# Mutating a helical minibinder against an SRPBCC family protein

The binder covers a largely hydrophobic surface of an SRPBCC family protein from Sphingobacteriaceae, formed by helices, strands and their connecting loops. All structures and binding outcomes here are computed, and none comes from an assay.

Target sequence: MIEIKQTSGIYTLLNKQILPLSIDEAWSFFSAPKNLTKLTPTTMNFEITNGEYDEIYAGQIITYMVSVLPGMRTKWVTEITHVLAKTYFVDEQRFGPYALWHHEHHFKETDKGTLIHDKVVYKLPLGTVGRFVAGRFIESKLRTIFGYREAFLHRNFVQLNA

Starting binder: SKKAILQFIMLLFGIALDKLEKVINGEEELIKEAKKAIEFFAYDTQMALKKDLGFSPEQQQDLRFLLFVAHLLYQDVEEHEEKQ

This is the structural model for those sequences.
Amino acid sequence: MIEIKQTSGIYTLLNKQILPLSIDEAWSFFSAPKNLTKLTPTTMNFEITNGEYDEIYAGQIITYMVSVLPGMRTKWVTEITHVLAKTYFVDEQRFGPYALWHHEHHFKETDKGTLIHDKVVYKLPLGTVGRFVAGRFIESKLRTIFGYREAFLHRNFVQLNA
Amino acid sequence: SKKAILQFIMLLFGIALDKLEKVINGEEELIKEAKKAIEFFAYDTQMALKKDLGFSPEQQQDLRFLLFVAHLLYQDVEEHEEKQ
């Protein structure tokens, strides 16, 4: 379930989902950048453009091309800043739409499988009025994106494994 | 001026958002207008980014975010149209 709160223009998003996977299985899936792109709706049109990646590593730069409209593309750059295998990793925006985007991916083994815990700290650009309007819109879109992610993970690892 | 360009793009954002909201709330006849408003918003935003107009890093960040918003609006209208 996703929770979003804001203090002084800084948003914190928390999301938790338990999957019937071992820690090794969860890490193997989530630590492959090609699998992370599967967790966003395909209509978002994100494509990794700077090579093939089998696994993440600290200091890694991942470049995305985003198709805004047919014939209109823009580039985003993300850095994987921290990796502790089977425990957590962090990605941060280096070039893209947010004033701040910091995404922690945490993995903890439980008696019901692996807890996937996301913490996102983000800040929107623009002035105060623009941030108010865009903030509500972006919050709604993030709820939709993480809803899609939850449904995908449930279908792929709960329903197909049952 | 740079400020005037940014204000104009913010106006385009407001228009695009308003038209999309109306379409989603049942005014289906407006879908072509909503798409055009979103495309105009995206196009002008991208042009402001591509041209070396001397925007500050903060202003360039504003424009990159607005282009992302245009992308999200376009996806919303496309998804809505597909479901019809």

The 84-residue binder lays its third helix across this surface, flanked by helices 1 and 2. Each candidate mutates the parent sequence, meaning the best binder so far, and is compared with it.

## 1. Leu66Ile

Leu66Ile is predicted to be unfavorable for binding. Both side chains touch target Leu126, but binder Phe13 loses target Val133. Branching near the backbone may suit this helical position poorly.

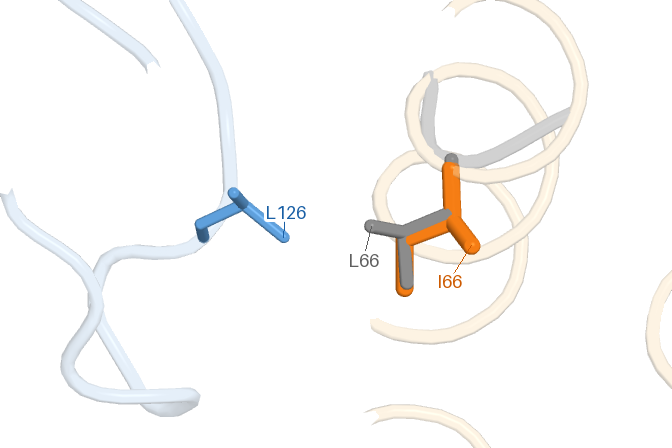
Leu66Ile beside target Leu126, with the old side chain gray, the new one orange and target residues blue. Dashes in these pictures mark polar contacts in a single prediction; the discussion ignores those that don't recur across predictions.

## 2. Val69Trp

When Val69Trp is introduced, the modelled complex is far weaker. Tryptophan keeps target Phe137 and adds Ile138, but binder Phe68 loses target Tyr98 and other contacts shift. The indole is probably too bulky here.

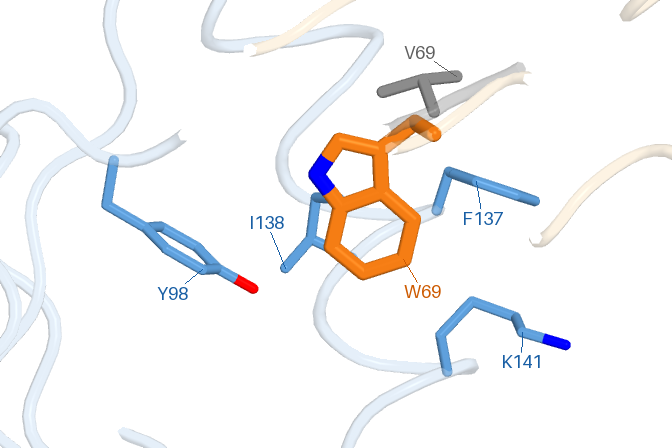
Val69Trp with target Tyr98, Phe137, Ile138 and Lys141.

## 3. Phe65Leu

The Phe65Leu variant is predicted to bind about as well as the parent. Leucine retains target Pro97, Leu124, Pro125 and Leu126 while giving up Ala134 and Ile138. The loop contacts appear sufficient.

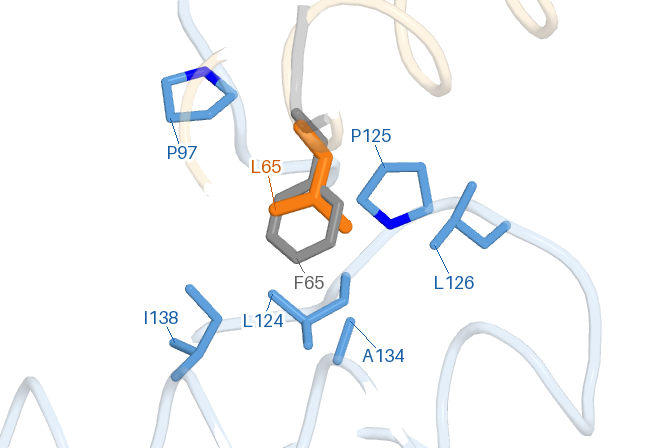
Phe65Leu with target Pro97, Leu124, Pro125, Leu126, Ala134 and Ile138.

## 4. Leu66Met

Predicted affinity with Leu66Met shows no real departure from the parent. Methionine covers target Leu126 as leucine does. Unlike isoleucine, neither branches at the beta carbon, which may explain why they are interchangeable.

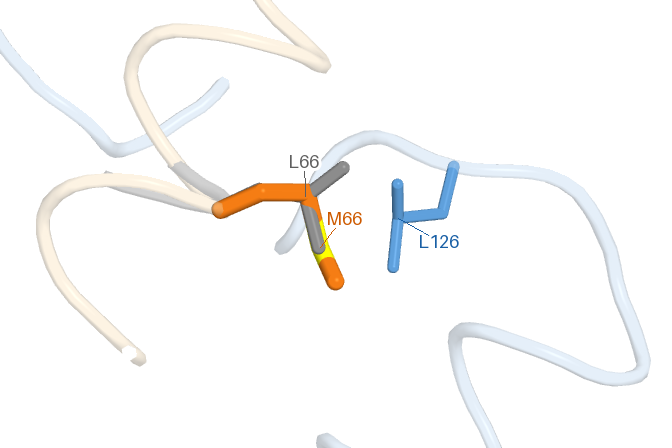
Leu66Met beside target Leu126.

## 5. Glu39Lys, Arg64Lys, Leu72Ala

Against the parent, Glu39Lys with Arg64Lys and Leu72Ala is computed to bind more weakly. Lys39 still touches target Leu69, but Lys64 lacks arginine's hydrogen bond to the target Gly96 backbone, and Ala72 falls short of target Met44. Either loss could contribute.

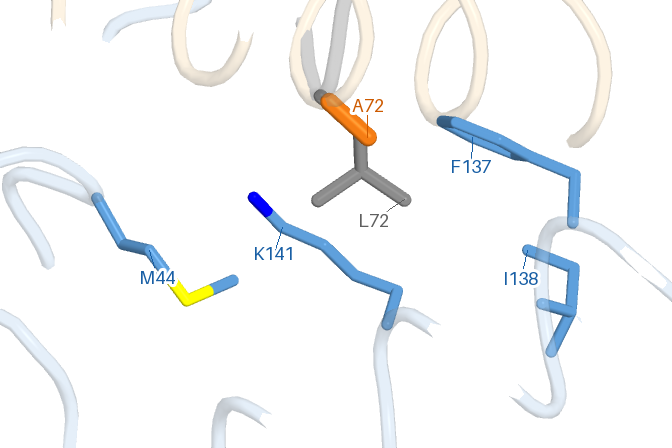
Leu72Ala with target Met44, Phe137, Ile138 and Lys141.

## 6. Val69Leu

The Val69Leu variant is predicted to bind more favorably than the parent. Valine reaches only target Phe137, whereas leucine adds Ala134 and Ile138, and binder Leu17 now meets Phe137 too. Leucine seems to fill this hydrophobic space without tryptophan's bulk. Val69Leu is carried forward into the parent sequence.

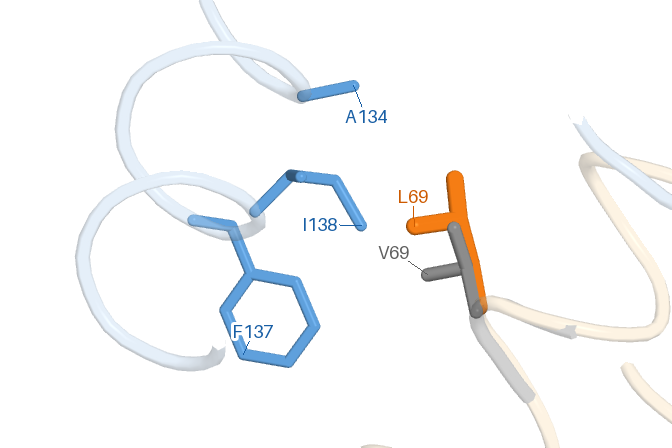
Val69Leu with target Ala134, Phe137 and Ile138.

## 7. Gln46Lys, Arg64Lys, Leu69Val

Together, Gln46Lys, Arg64Lys and Leu69Val are unfavorable for predicted binding. Lys46 gains a hydrogen bond to the target Arg73 backbone, while Lys64 loses Gly96 and Val69 releases Ala134 and Ile138. Given candidate 6, the return to valine probably explains some of the decline.

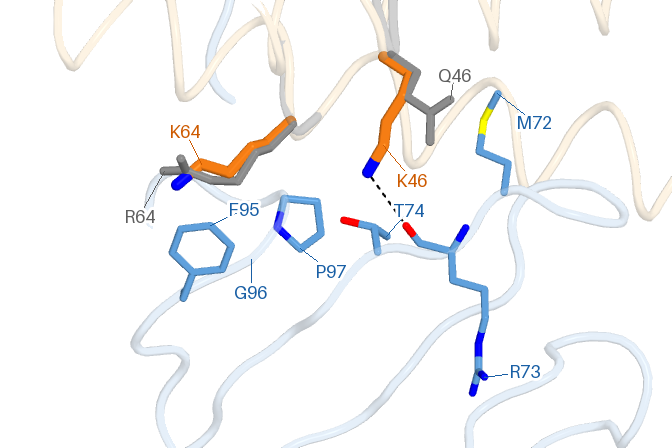
Arg64Lys and Gln46Lys with target Met72, Arg73, Phe95 and Gly96.

## 8. Gln61Glu, Arg64Lys, His71Tyr

With Gln61Glu, Arg64Lys and His71Tyr introduced, the modelled complex is about as tight. Positions 61 and 64 lose their hydrogen bonds to the target backbone from Gly96 to Tyr98. Tyr71 drops histidine's bonds to target Met44 and Ser67 but packs more broadly, reaching Trp76. That packing may offset the losses, and the parent is retained.

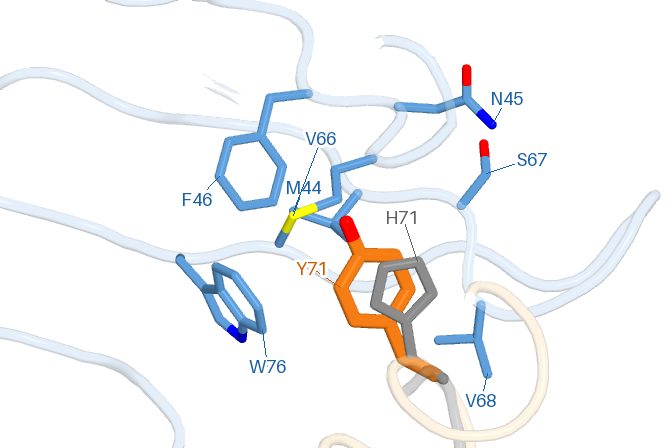
His71Tyr with target Met44, Val66, Ser67, Val68 and Trp76.

## 9. Leu17Trp, Gln61Phe, Arg64Phe

The variant carrying Leu17Trp, Gln61Phe and Arg64Phe is predicted to bind far worse. In the parent, Leu17 touches target Phe137, while Gln61 and Arg64 hydrogen-bond to the Gly96 loop. Phenylalanine cannot make those bonds, and the large rings may crowd the interface. The complex cannot be modelled reliably, so the cause is uncertain.

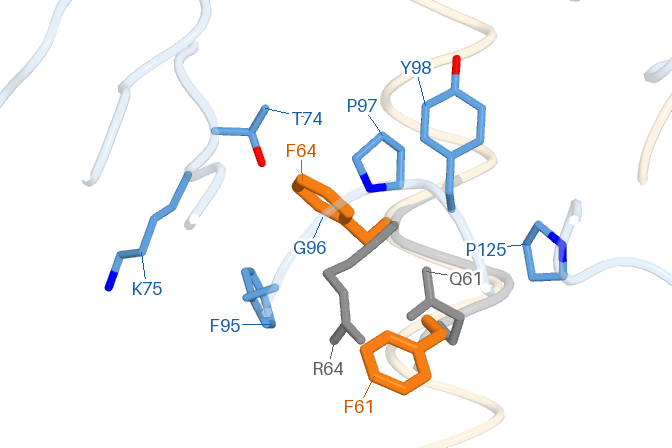
Arg64Phe and Gln61Phe with target Phe95, Gly96, Pro97 and Tyr98.

## 10. Gln46Glu, Gln61Glu, Phe65Tyr

Computed affinity with Gln46Glu, Gln61Glu and Phe65Tyr shows a large decline. Glu46 keeps target Met72 and Tyr65 keeps phenylalanine's partners, but Glu61 loses the backbone hydrogen bonds. Since candidate 8 accommodates Glu61, a hydroxyl in the nonpolar pocket or the extra negative charge may also matter.

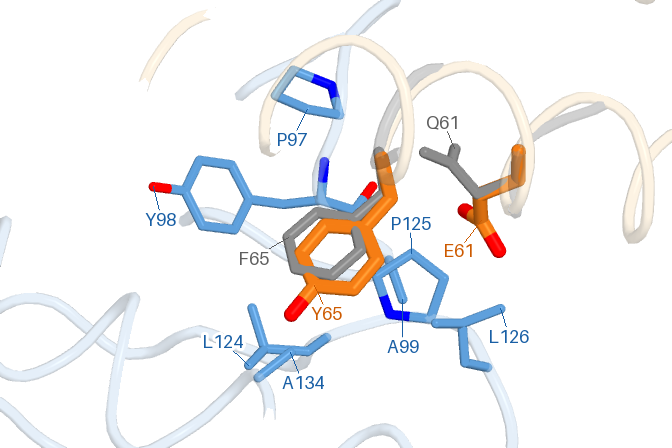
Phe65Tyr and Gln61Glu with target Pro97, Tyr98, Ala99, Pro125 and Leu126.

## 11. Phe13Leu, Arg64Ser, Glu79Asn

Relative to the parent, Phe13Leu with Arg64Ser and Glu79Asn is far weaker in the prediction. Leu13 loses an already faint contact with target Val133 and Ala134. Ser64 gives up target Phe95 and the Gly96 hydrogen bond, and Asn79 no longer bonds to Thr43. Shortening all these side chains plausibly loosens the interface in several places.

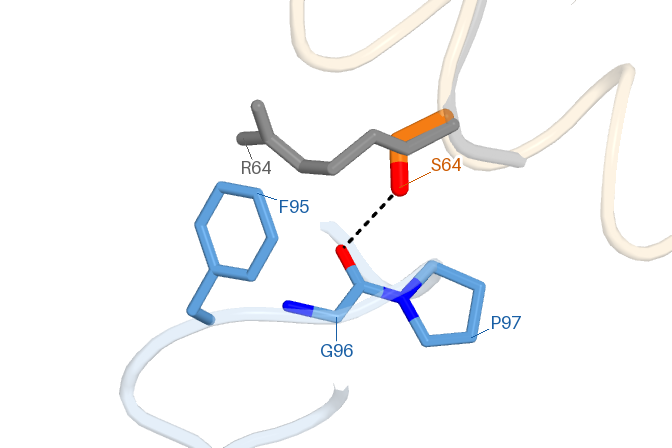
Arg64Ser with target Phe95, Gly96 and Pro97.

## 12. Leu73Met

The Leu73Met variant is computed to bind about as favorably as the parent. Either side chain rests against target Phe137, suggesting that one hydrophobic residue can stand in for another here.

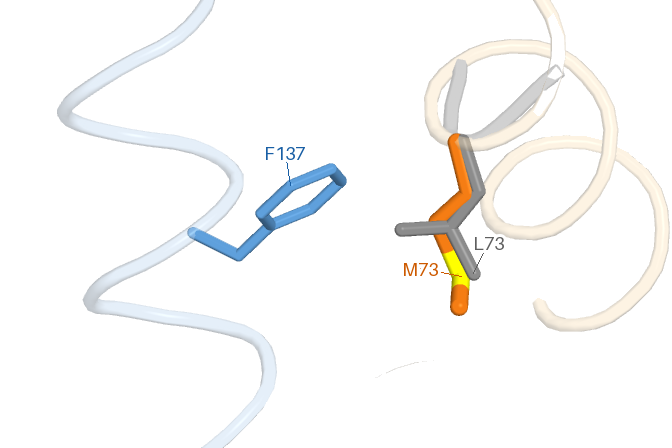
Leu73Met beside target Phe137.

## 13. Phe65Leu

Phe65Leu, now alongside binder Leu69, is neutral for predicted binding. As in candidate 3, leucine holds the target loops and lets go of Ala134 and Ile138, so the aromatic ring appears dispensable.

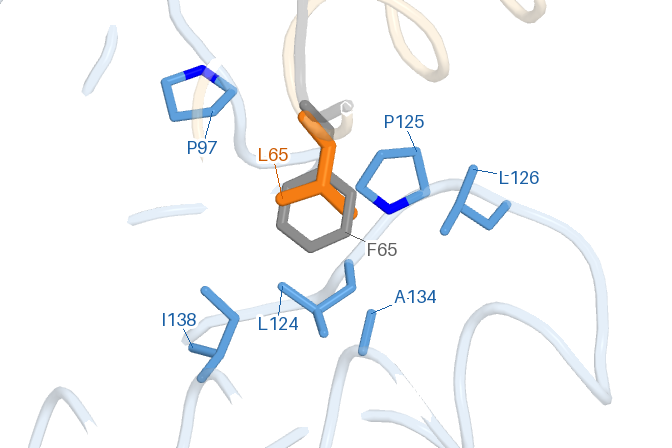
Phe65Leu with target Pro97, Leu124, Pro125, Leu126, Ala134 and Ile138.

## 14. Glu39Ala, Leu69Phe, Asp76Trp

When Glu39Ala, Leu69Phe and Asp76Trp are introduced, the modelled complex is weaker. Ala39 only grazes target Leu69. Binder Phe69 keeps leucine's partners, but binder Leu17 loses target Phe137. Trp76 trades aspartate's salt bridge with target Lys141 for contact with Phe137. Crowding and the lost charge pair are both possible causes.

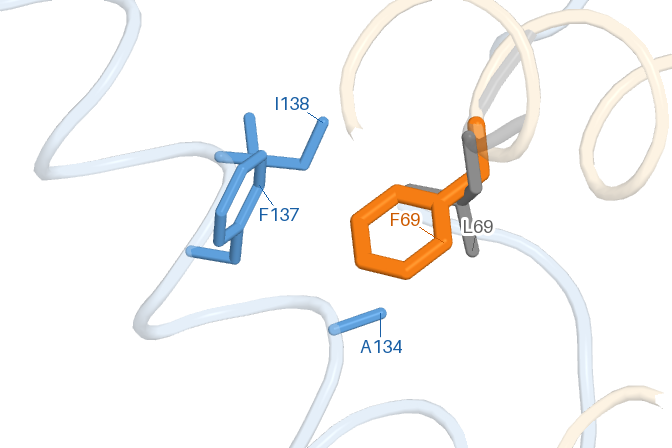
Leu69Phe with target Ala134, Phe137 and Ile138.

## 15. Phe65Leu, Phe68Met, Gln75Val

For the variant with Phe65Leu, Phe68Met and Gln75Val, predicted binding is essentially unchanged. Leu65 behaves as before, and Met68 keeps target Trp76, Pro97, Tyr98 and Ile138. Val75 still touches target Thr43 and Met44, without glutamine's hydrogen bond. Preserved nonpolar packing seems to be enough.

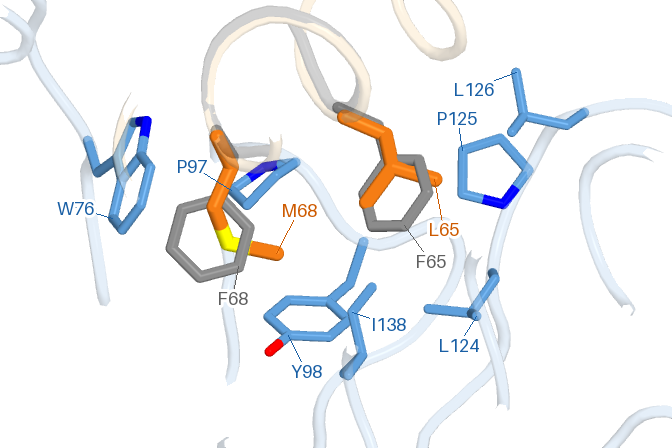
Phe65Leu and Phe68Met with target Trp76, Pro97, Tyr98, Leu126 and Ile138.

## 16. Leu73Val

Expected affinity with Leu73Val stays close to the parent's. Even the shorter valine reaches target Phe137, so this position appears undemanding about side-chain size.

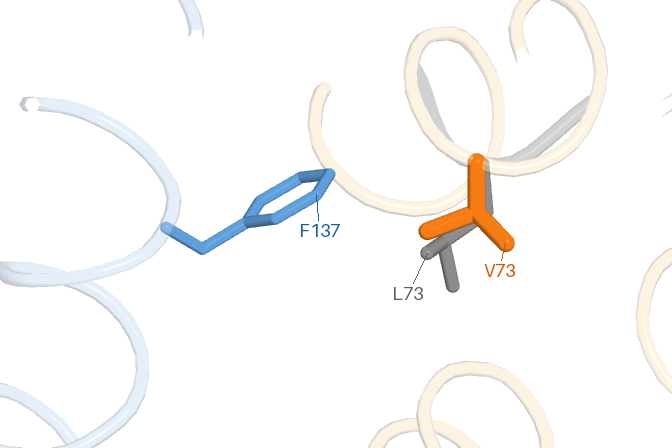
Leu73Val beside target Phe137.

## 17. Gly14Tyr, Leu67Phe, His80Glu

Compared with the parent, Gly14Tyr with Leu67Phe and His80Glu is computed to bind more strongly. Tyr14 reaches target Val133, where glycine offers no side chain. Phe67 keeps target Val68 and Thr74 and adds Met72. Position 80 has no lasting target contact either way. Wider hydrophobic coverage may outweigh losses such as binder Glu79's hydrogen bond to target Thr43, though no mutation is tested alone. All three are carried forward.

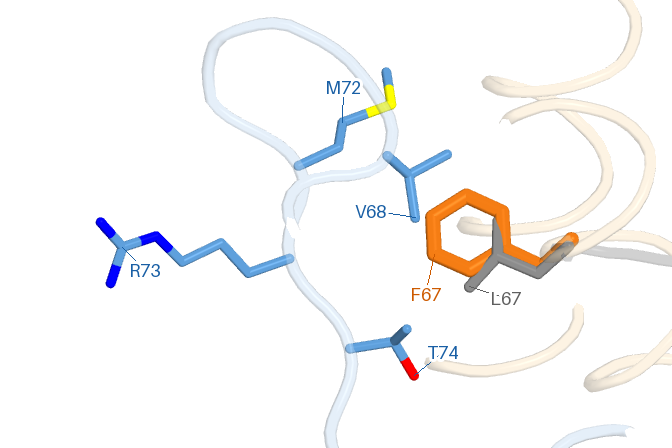
Leu67Phe with target Val68, Met72, Arg73 and Thr74.

## 18. Tyr74Leu

In simulations of the complex, the Tyr74Leu variant is predicted to bind about as favorably as the parent. Leucine keeps target Leu69 and exchanges Pro70 for Val68, apparently an even trade of nonpolar contacts. The parent keeps tyrosine.

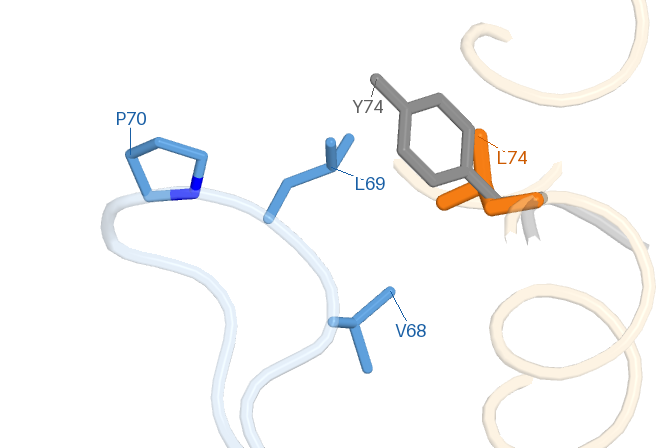
Tyr74Leu with target Val68, Leu69 and Pro70.

## What this target wants from a binder

The best design is candidate 17, carrying Gly14Tyr, Leu67Phe, Val69Leu and His80Glu. It is predicted to bind far better than the starting binder, with a confidently modelled interface.

Final binder: SKKAILQFIMLLFYIALDKLEKVINGEEELIKEAKKAIEFFAYDTQMALKKDLGFSPEQQQDLRFLFFLAHLLYQDVEEEEEKQ

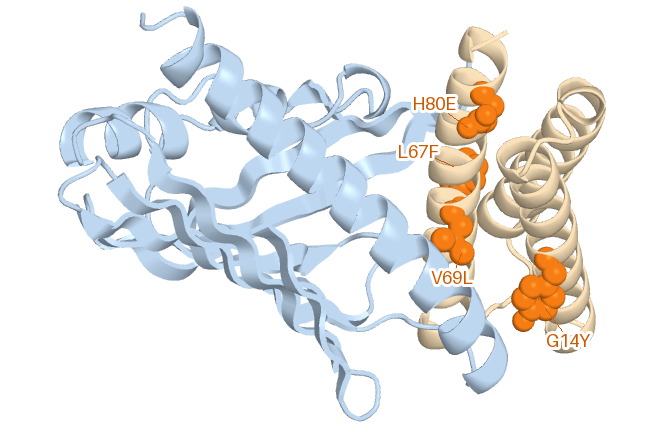
The final complex, with the target pale blue, the binder pale orange and side chains that differ from the start as orange spheres.

The predictions favor a well-fitted hydrophobic face on helix 3. Leucine at binder position 69, against target Phe137 and Ile138, is the only mutation predicted to help on its own. Position 65 accepts phenylalanine or leucine, 66 leucine or methionine, and 73 leucine, methionine or valine. Position 74 takes tyrosine or leucine, and 68 tolerates methionine for phenylalanine in combination. Tyr14 and Phe67 extend the coverage and are favored as a set with Glu80.

Around this core, the favored design keeps binder Gln61, Arg64 and His71 hydrogen-bonded to the target backbone, Leu72 against target Met44, and Asp76 paired with target Lys141. These are only mutated in combinations, so their individual value is uncertain.

The predictions argue directly against tryptophan at binder position 69 and isoleucine at 66. More tentatively, they discourage aromatics at 61, 64 and 76, tyrosine at 65, and very short side chains at 64 and 72.